Antibody variants against a DUF960 domain-containing protein

The target is a DUF960 domain-containing protein from Listeriaceae: MAKSKLFCHGKRRESHKMPPKYRTRAIDAEIPFEIQDILWQLFTILKQSQKPIDYLHVFELSIEPETQRQTIYHRQEVPAYKKTVHATLTTTKPIHHTIWIIEEADYLMMLFPSDY

Starting antibody Fv, each chain numbered sequentially: VH: EVKLVESGGGLVKPGGSLKLSCAASGFSIIEKKLSWVRQTPEKRLEWVVSILPDGSGKYLDSVKGRFTVSRDNARNILYLQMTSLRSEDTAMYFCARKDLRITKTPSIDYVWGAGTSVTVSS VL: DVLMTQTPLSLPVSLGDQASISCRSSQTVVSYFGYNYLDWFLQKPGQSPKLLIYKASNRASGVPDRFSGSGSGTDFTLKISRVEAEDLGVYYCFQGLTAPYTFGGGTKLEIK

Folding the sequences together gives this model.
Amino acid sequence: MAKSKLFCHGKRRESHKMPPKYRTRAIDAEIPFEIQDILWQLFTILKQSQKPIDYLHVFELSIEPETQRQTIYHRQEVPAYKKTVHATLTTTKPIHHTIWIIEEADYLMMLFPSDY
Amino acid sequence: EVKLVESGGGLVKPGGSLKLSCAASGFSIIEKKLSWVRQTPEKRLEWVVSILPDGSGKYLDSVKGRFTVSRDNARNILYLQMTSLRSEDTAMYFCARKDLRITKTPSIDYVWGAGTSVTVSS
Amino acid sequence: DVLMTQTPLSLPVSLGDQASISCRSSQTVVSYFGYNYLDWFLQKPGQSPKLLIYKASNRASGVPDRFSGSGSGTDFTLKISRVEAEDLGVYYCFQGLTAPYTFGGGTKLEIK
């Protein structure tokens, strides 16, 4: 039954489990878990909607002036994708930051550009 | 400029030990994946080990238990401690890192050092 | 372990010829995210390897457009549309998906 998810006739086959997710100490110290979780959800939504996805995902976090909601602009270069989400945070205040998720075969990493 | 410089190679007898260094400049090695790759006298390239962001290592099976990768974050140096050396460990040892270029059009490159030579011979 | 088989081992050419190098892996190099973790390197004598192509088909910065990579899954090809003297050396394919990561045996591109 698990075998029914493999496509024997496909030109491309997935052969690897989702890698472990890491975050830098700087992310851990500065970004509330509620916001981190939203960023991982946005990444996961894109992954489920298309393959392949880019190795670099950029999240630009800003505060909507009128509503004071967390605005998140998620983008990647190849294939091109950009989307803006407005989230109402429940346990944290909205913030300004640029945050990356990078993909390696062995791991995913959430980090600030300055961590790289 | 991102740069890697290896040192610590030399001539050693079988069963001996040697510690290689890879000094990094232009970036911090903290929480980065870095790798040791060797080239044998026959010009074969072999990946030896990668250090992962959490400090753990993934090793080539033939070096497991004999080689240990580590880093000194304060000095920005990656190490390869080699013990129980064998003649088949004779190679040029390179330090390497995948480098994500931050430009208007992000791309990938690899930064390699020039290598340090290890000869294991009686 | 993933075995990477390159053919040919030696590829003699005249300058201006098209060159084609094959790399086959013993198992898929396609990641969970859909990437082909297949890179091509060129090593000139006395130098460290240099990246030409990453993720099967993407040229690294500064690599001329006469280099192209293609393929998916287990079968990959590097092509040089018009060989120049600076292209001579040894070409290696590399899978970076499954540890231990592995290189092909190399293809020496040399003058006929």

All structures here are computed, so read every effect on binding as a prediction rather than a measurement.

Mutant 1. Heavy-chain I29 has no lasting target contact, and heavy-chain D99 only grazes target Y116. Should I29L/D99R go into the affinity-maturation round? Result: Yes; the pair is predicted to boost binding and enters the parent sequence, the best design so far and the basis for each comparison. L29 still makes no lasting contact, and R99 only grazes Y116. The contacts do not explain the gain, and neither change can be credited alone.

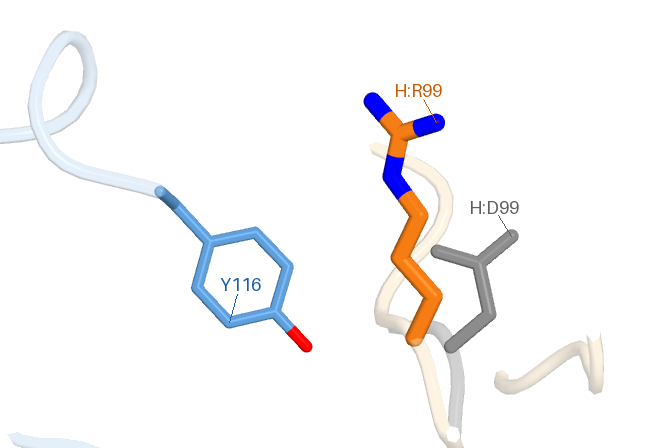
Heavy-chain D99R beside target Y116, with the old side chain gray, the new one orange and the target blue. Here and below, any dashes link polar atoms that lie close in one sampled model; the text goes by what most predictions agree on, which may be fewer bonds.

Mutant 2. Heavy-chain T105 has no consistent partner on the target. Is the predicted effect of T105I on affinity positive, negative, or null? Result: Essentially null, so the parent sequence keeps threonine. Isoleucine finds no partner either, which suggests that its added hydrophobic surface goes unused.

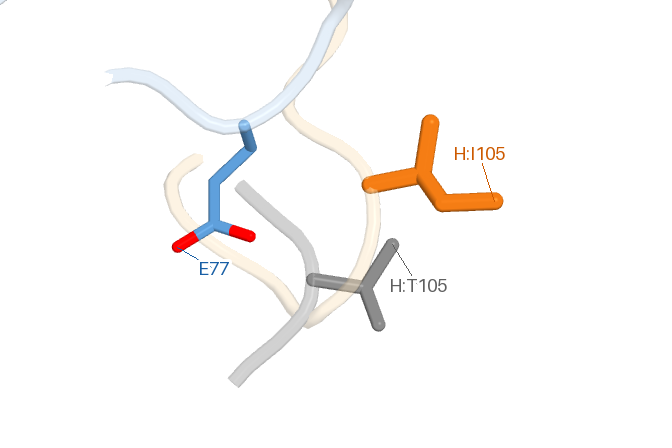
Heavy-chain T105I, shown with target E77.

Mutant 3. Light-chain Y35 rests against target P52, I53, D54 and E103 and hydrogen-bonds to the target backbone at I53, D54 and Y55. Would Y35F disrupt binding? Result: No, predicted binding looks undisturbed, and the parent sequence stands. Lacking the hydroxyl, F35 gives up those hydrogen bonds and lies against target D54, Y55 and E103. The bonds may contribute little overall, perhaps because they only replace bonds to water.

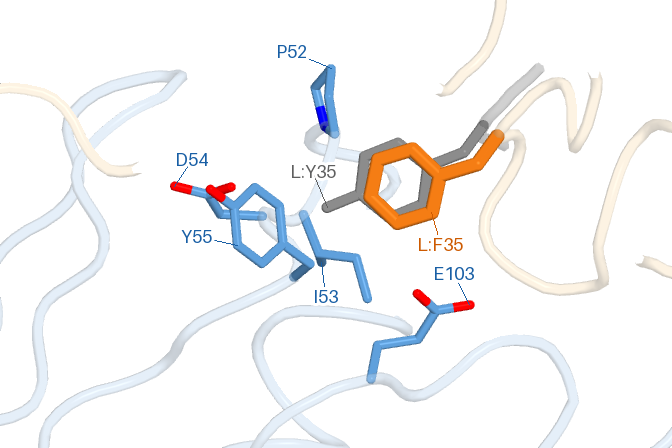
Light-chain Y35F with target P52, I53, D54, Y55 and E103.

Mutant 4. Heavy-chain R99 only brushes target Y116. Should R99L go into the maturation round? Result: Optional; modelled binding seems unaffected, and arginine stays. Leucine makes fuller contact with Y116, but a little more packing here apparently adds no advantage.

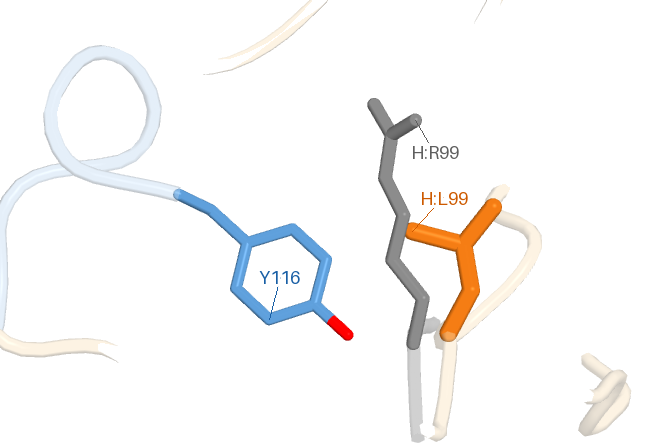
Heavy-chain R99L beside target Y116.

Mutant 5. Light-chain G34 makes glancing contact with target P52. Is the effect of G34I positive, negative, or null? Result: Negative for predicted affinity, so glycine remains. I34 reaches target K51, while neighboring light-chain Y35 loses its contact with target E103. A bulky, branched residue may distort a loop shape that glycine adopts easily.

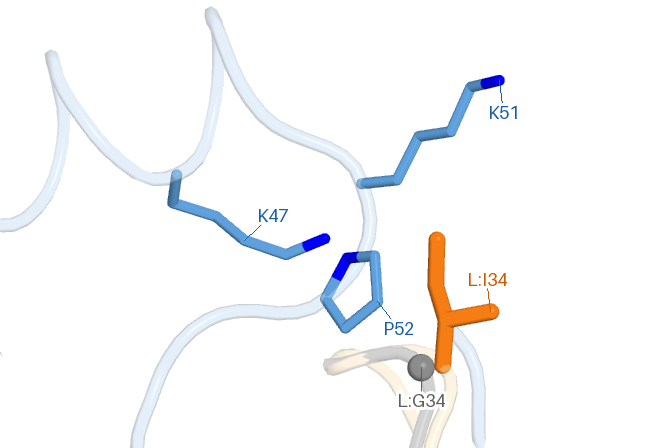
Light-chain G34I with target K47, K51 and P52.

Mutant 6. Heavy-chain K58 forms a salt bridge with target D106. Would K58N disrupt binding? Result: No, computed binding is about the same, and the parent sequence is retained. The shorter, neutral asparagine hardly reaches D106. This bridge may be dispensable because heavy-chain K33 and light-chain Y101 also engage that aspartate.

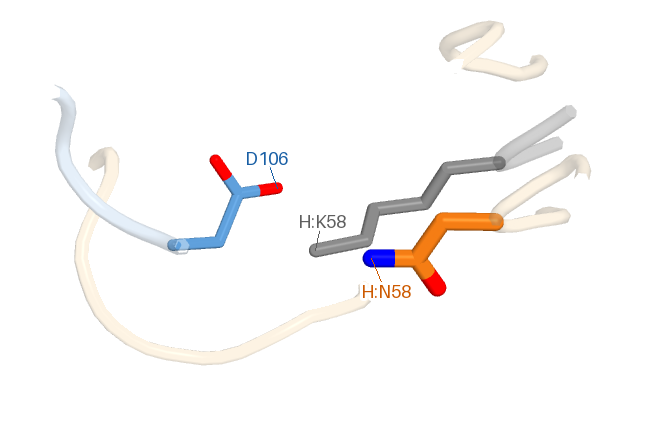
Heavy-chain K58N beside target D106.

Mutant 7. Heavy-chain P106 sits against target E77. Does P106L belong in the maturation round? Result: Yes; it is predicted to strengthen binding and joins the parent sequence. L106 nestles against target Y55 and L56, and its backbone hydrogen-bonds to E77. Leucine offers a longer hydrophobic side chain and a less constrained backbone. These probably outweigh losses elsewhere, including the salt bridge from heavy-chain K98 to target E104.

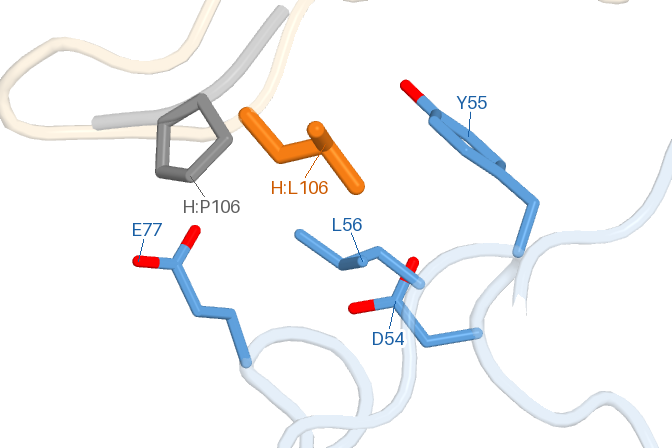
Heavy-chain P106L with target D54, Y55, L56 and E77.

Mutant 8. Light-chain Y35 now lies along target P52 through Y55 and hydrogen-bonds to the target backbone at I53 and V78. Is the effect of Y35N positive, negative, or null? Result: Positive for predicted affinity, and the change is carried forward. N35 keeps the bond to I53 and adds one to target E103. Light-chain S31 also gains a hydrogen bond to E103, although light-chain K55 loses its salt bridge there. Since phenylalanine merely matched tyrosine, a compact hydrogen-bond donor seems to suit this acidic spot better than either ring.

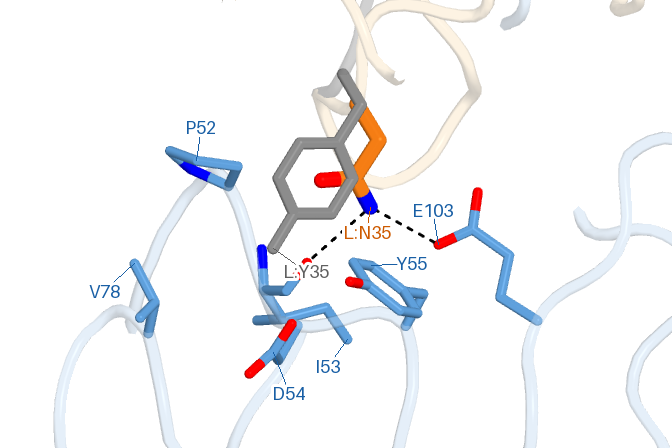
Light-chain Y35N with target P52 through Y55, V78 and E103.

Mutant 9. Heavy-chain L106 contacts target Y55 and L56, with a backbone hydrogen bond to target E77. Would the reversion L106P disrupt binding now that light-chain N35 is present? Result: Yes, predicted binding weakens, so leucine stays. Proline only leans on E77, and heavy-chain R99 loses its packing against target Y116. This supports the idea that leucine's hydrophobic contacts and backbone bond matter with either light chain.

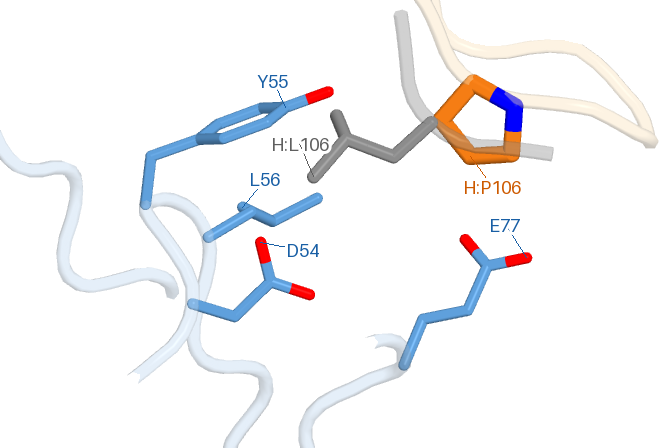
Heavy-chain L106P with target D54, Y55, L56 and E77.

Mutant 10. Heavy-chain K33 forms a salt bridge with target D106 and touches target Y107, while heavy-chain L106 engages target Y55, L56 and E77. Should K33R/L106P go into the maturation round? Result: No; the pair is predicted to undermine binding and is dropped. R33 keeps the bridge but leaves Y107. P106 touches Y55 and E77, with a backbone bond to Y55, but misses L56. Proline alone was unfavorable and could account for the decline, leaving the effect of K33R uncertain.

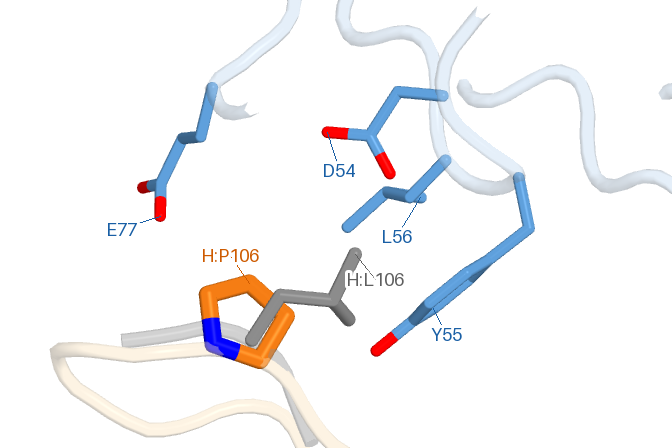
Heavy-chain L106P from K33R/L106P, with target D54, Y55, L56 and E77.

Mutant 11. Heavy-chain L52 touches target Y107, and light-chain Y32 spreads across target S15 through M18 and K47. Is the effect of L52H/Y32Q positive, negative, or null? Result: Negative for computed affinity; neither change is kept. H52 retains Y107 and adds a hydrogen bond to target D106. Q32 trades all the tyrosine's packing for a backbone hydrogen bond to target K51. Losing that broad aromatic surface is the likelier cause, though neither change is tested alone.

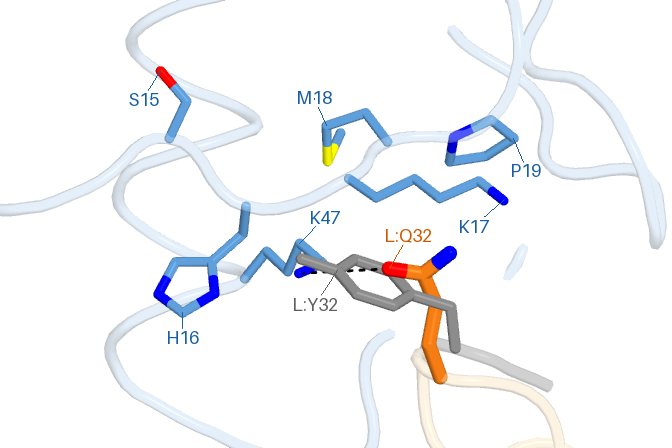
Light-chain Y32Q with target S15 through P19 and K47.

Mutant 12. Heavy-chain E31 contacts target T24 and R25, forming a salt bridge with R25 and a hydrogen bond to its backbone. Heavy-chain S107 skims target Y55. Would E31D/S107R disrupt binding? Result: Yes, modelled binding suffers, and the parent sequence stands. D31 preserves the polar links and adds a hydrogen bond to target S4, while R107 finds no stable partner. Heavy-chain L100 shifts from target Y55 and I102 toward target W100. Disturbed hydrophobic packing may explain the decline, but it cannot be assigned to either change.

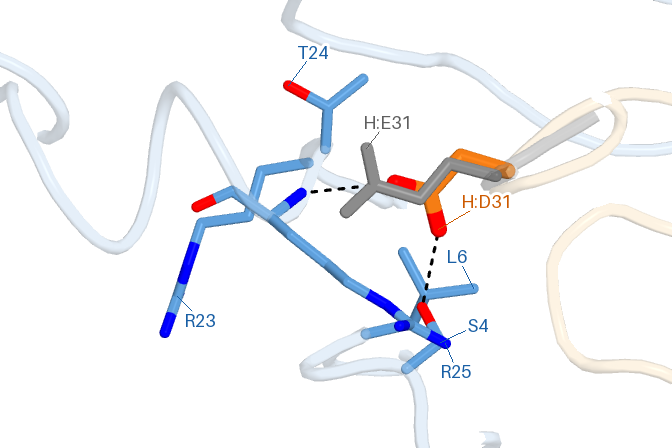
Heavy-chain E31D with target S4, L6, R23, T24 and R25.

Mutant 13. Heavy-chain R99 now rests against target Y116. Should R99K go into the maturation round? Result: Optional; predicted binding is about the same, and arginine is retained. Lysine keeps the Y116 contact. Together with the earlier leucine result, this suggests that the position accepts several side chains and does not require a positive charge.

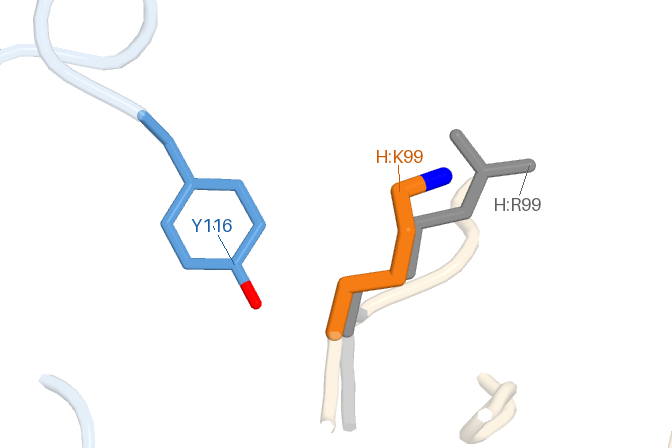
Heavy-chain R99K beside target Y116.

Mutant 14. Heavy-chain K58 lies against target D106 in a salt bridge, and heavy-chain L106 meets target Y55, L56 and E77. Is the effect of K58L/L106P positive, negative, or null? Result: Negative for expected affinity, so the pair is set aside. L58 scarcely reaches D106, and P106 retains only L56. Heavy-chain L100 and I102 also lose some packing. Because K58N removed the bridge without evident cost, proline is the more probable cause, although L58 may contribute.

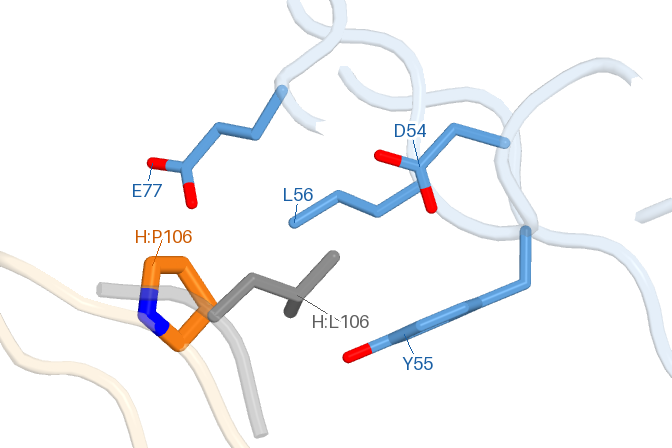
Heavy-chain L106P from K58L/L106P, with target D54, Y55, L56 and E77.

Mutant 15. Heavy-chain K98 again forms a salt bridge with target E104 in this parent sequence, and light-chain Y101 hydrogen-bonds to target D106. Would K98N/Y101F disrupt binding? Result: Yes, binding is predicted to weaken, and neither change is adopted. N98 replaces the bridge with a hydrogen bond, while F101, without a hydroxyl, only grazes D106. Both changes plausibly loosen the hold on this acidic stretch, but their shares are unresolved.

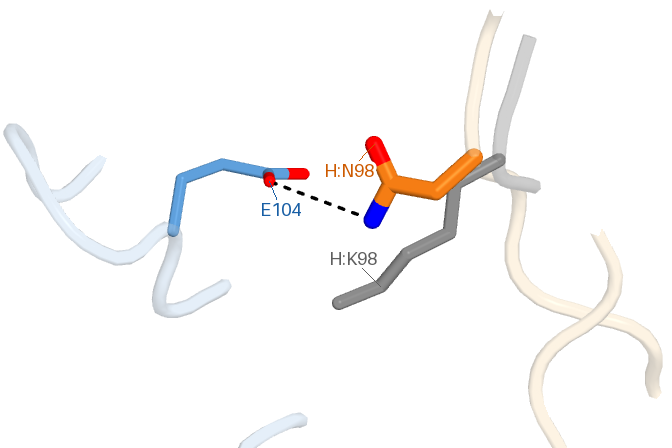
Heavy-chain K98N beside target E104.

The best design overall is mutant 8, combining heavy-chain I29L/D99R/P106L with light-chain Y35N. It is predicted to bind far better than the starting antibody, with moderate confidence in the modelled interface.

Final sequence: VH: EVKLVESGGGLVKPGGSLKLSCAASGFSLIEKKLSWVRQTPEKRLEWVVSILPDGSGKYLDSVKGRFTVSRDNARNILYLQMTSLRSEDTAMYFCARKRLRITKTLSIDYVWGAGTSVTVSS VL: DVLMTQTPLSLPVSLGDQASISCRSSQTVVSYFGNNYLDWFLQKPGQSPKLLIYKASNRASGVPDRFSGSGSGTDFTLKISRVEAEDLGVYYCFQGLTAPYTFGGGTKLEIK

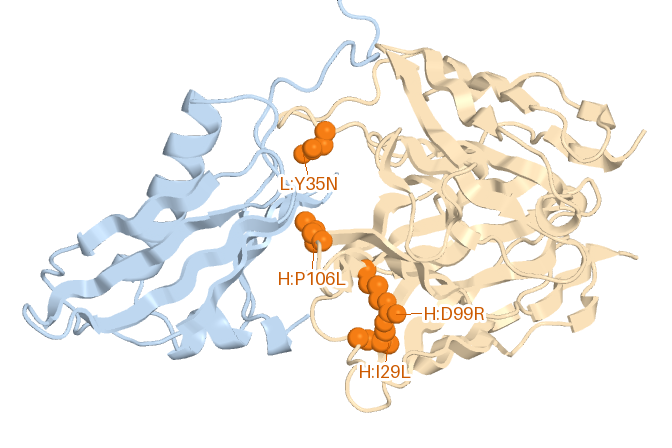
The whole final complex, with the target pale blue, the antibody pale orange and side chains that differ from the start as orange spheres.

For this target, the predictions favor hydrophobic packing against target Y55 and L56, together with polar partners for target E103, E104 and D106. The clearest evidence, from single changes, supports leucine at heavy-chain 106 and the small, polar asparagine at light-chain 35. Heavy-chain L29 and R99 are favored as a pair, for reasons the contacts leave unclear.

The paired changes suggest, less firmly, keeping an aromatic ring at light-chain 32, a positive charge at heavy-chain 98 and a tyrosine hydroxyl at light-chain 101. In the final model, heavy-chain P53, L100 and I102 and light-chain F33 supply much of the remaining hydrophobic contact, though none is varied. Heavy-chain E31 and K33 offer opposite charges to target R25 and D106, respectively.

Heavy-chain positions 58, 99 and 105 tolerate the single changes tried, without predicted gain. The predictions disfavor proline at heavy-chain 106 and isoleucine in place of light-chain G34, and they suggest caution with changes that pull heavy-chain L100 away from its hydrophobic partners.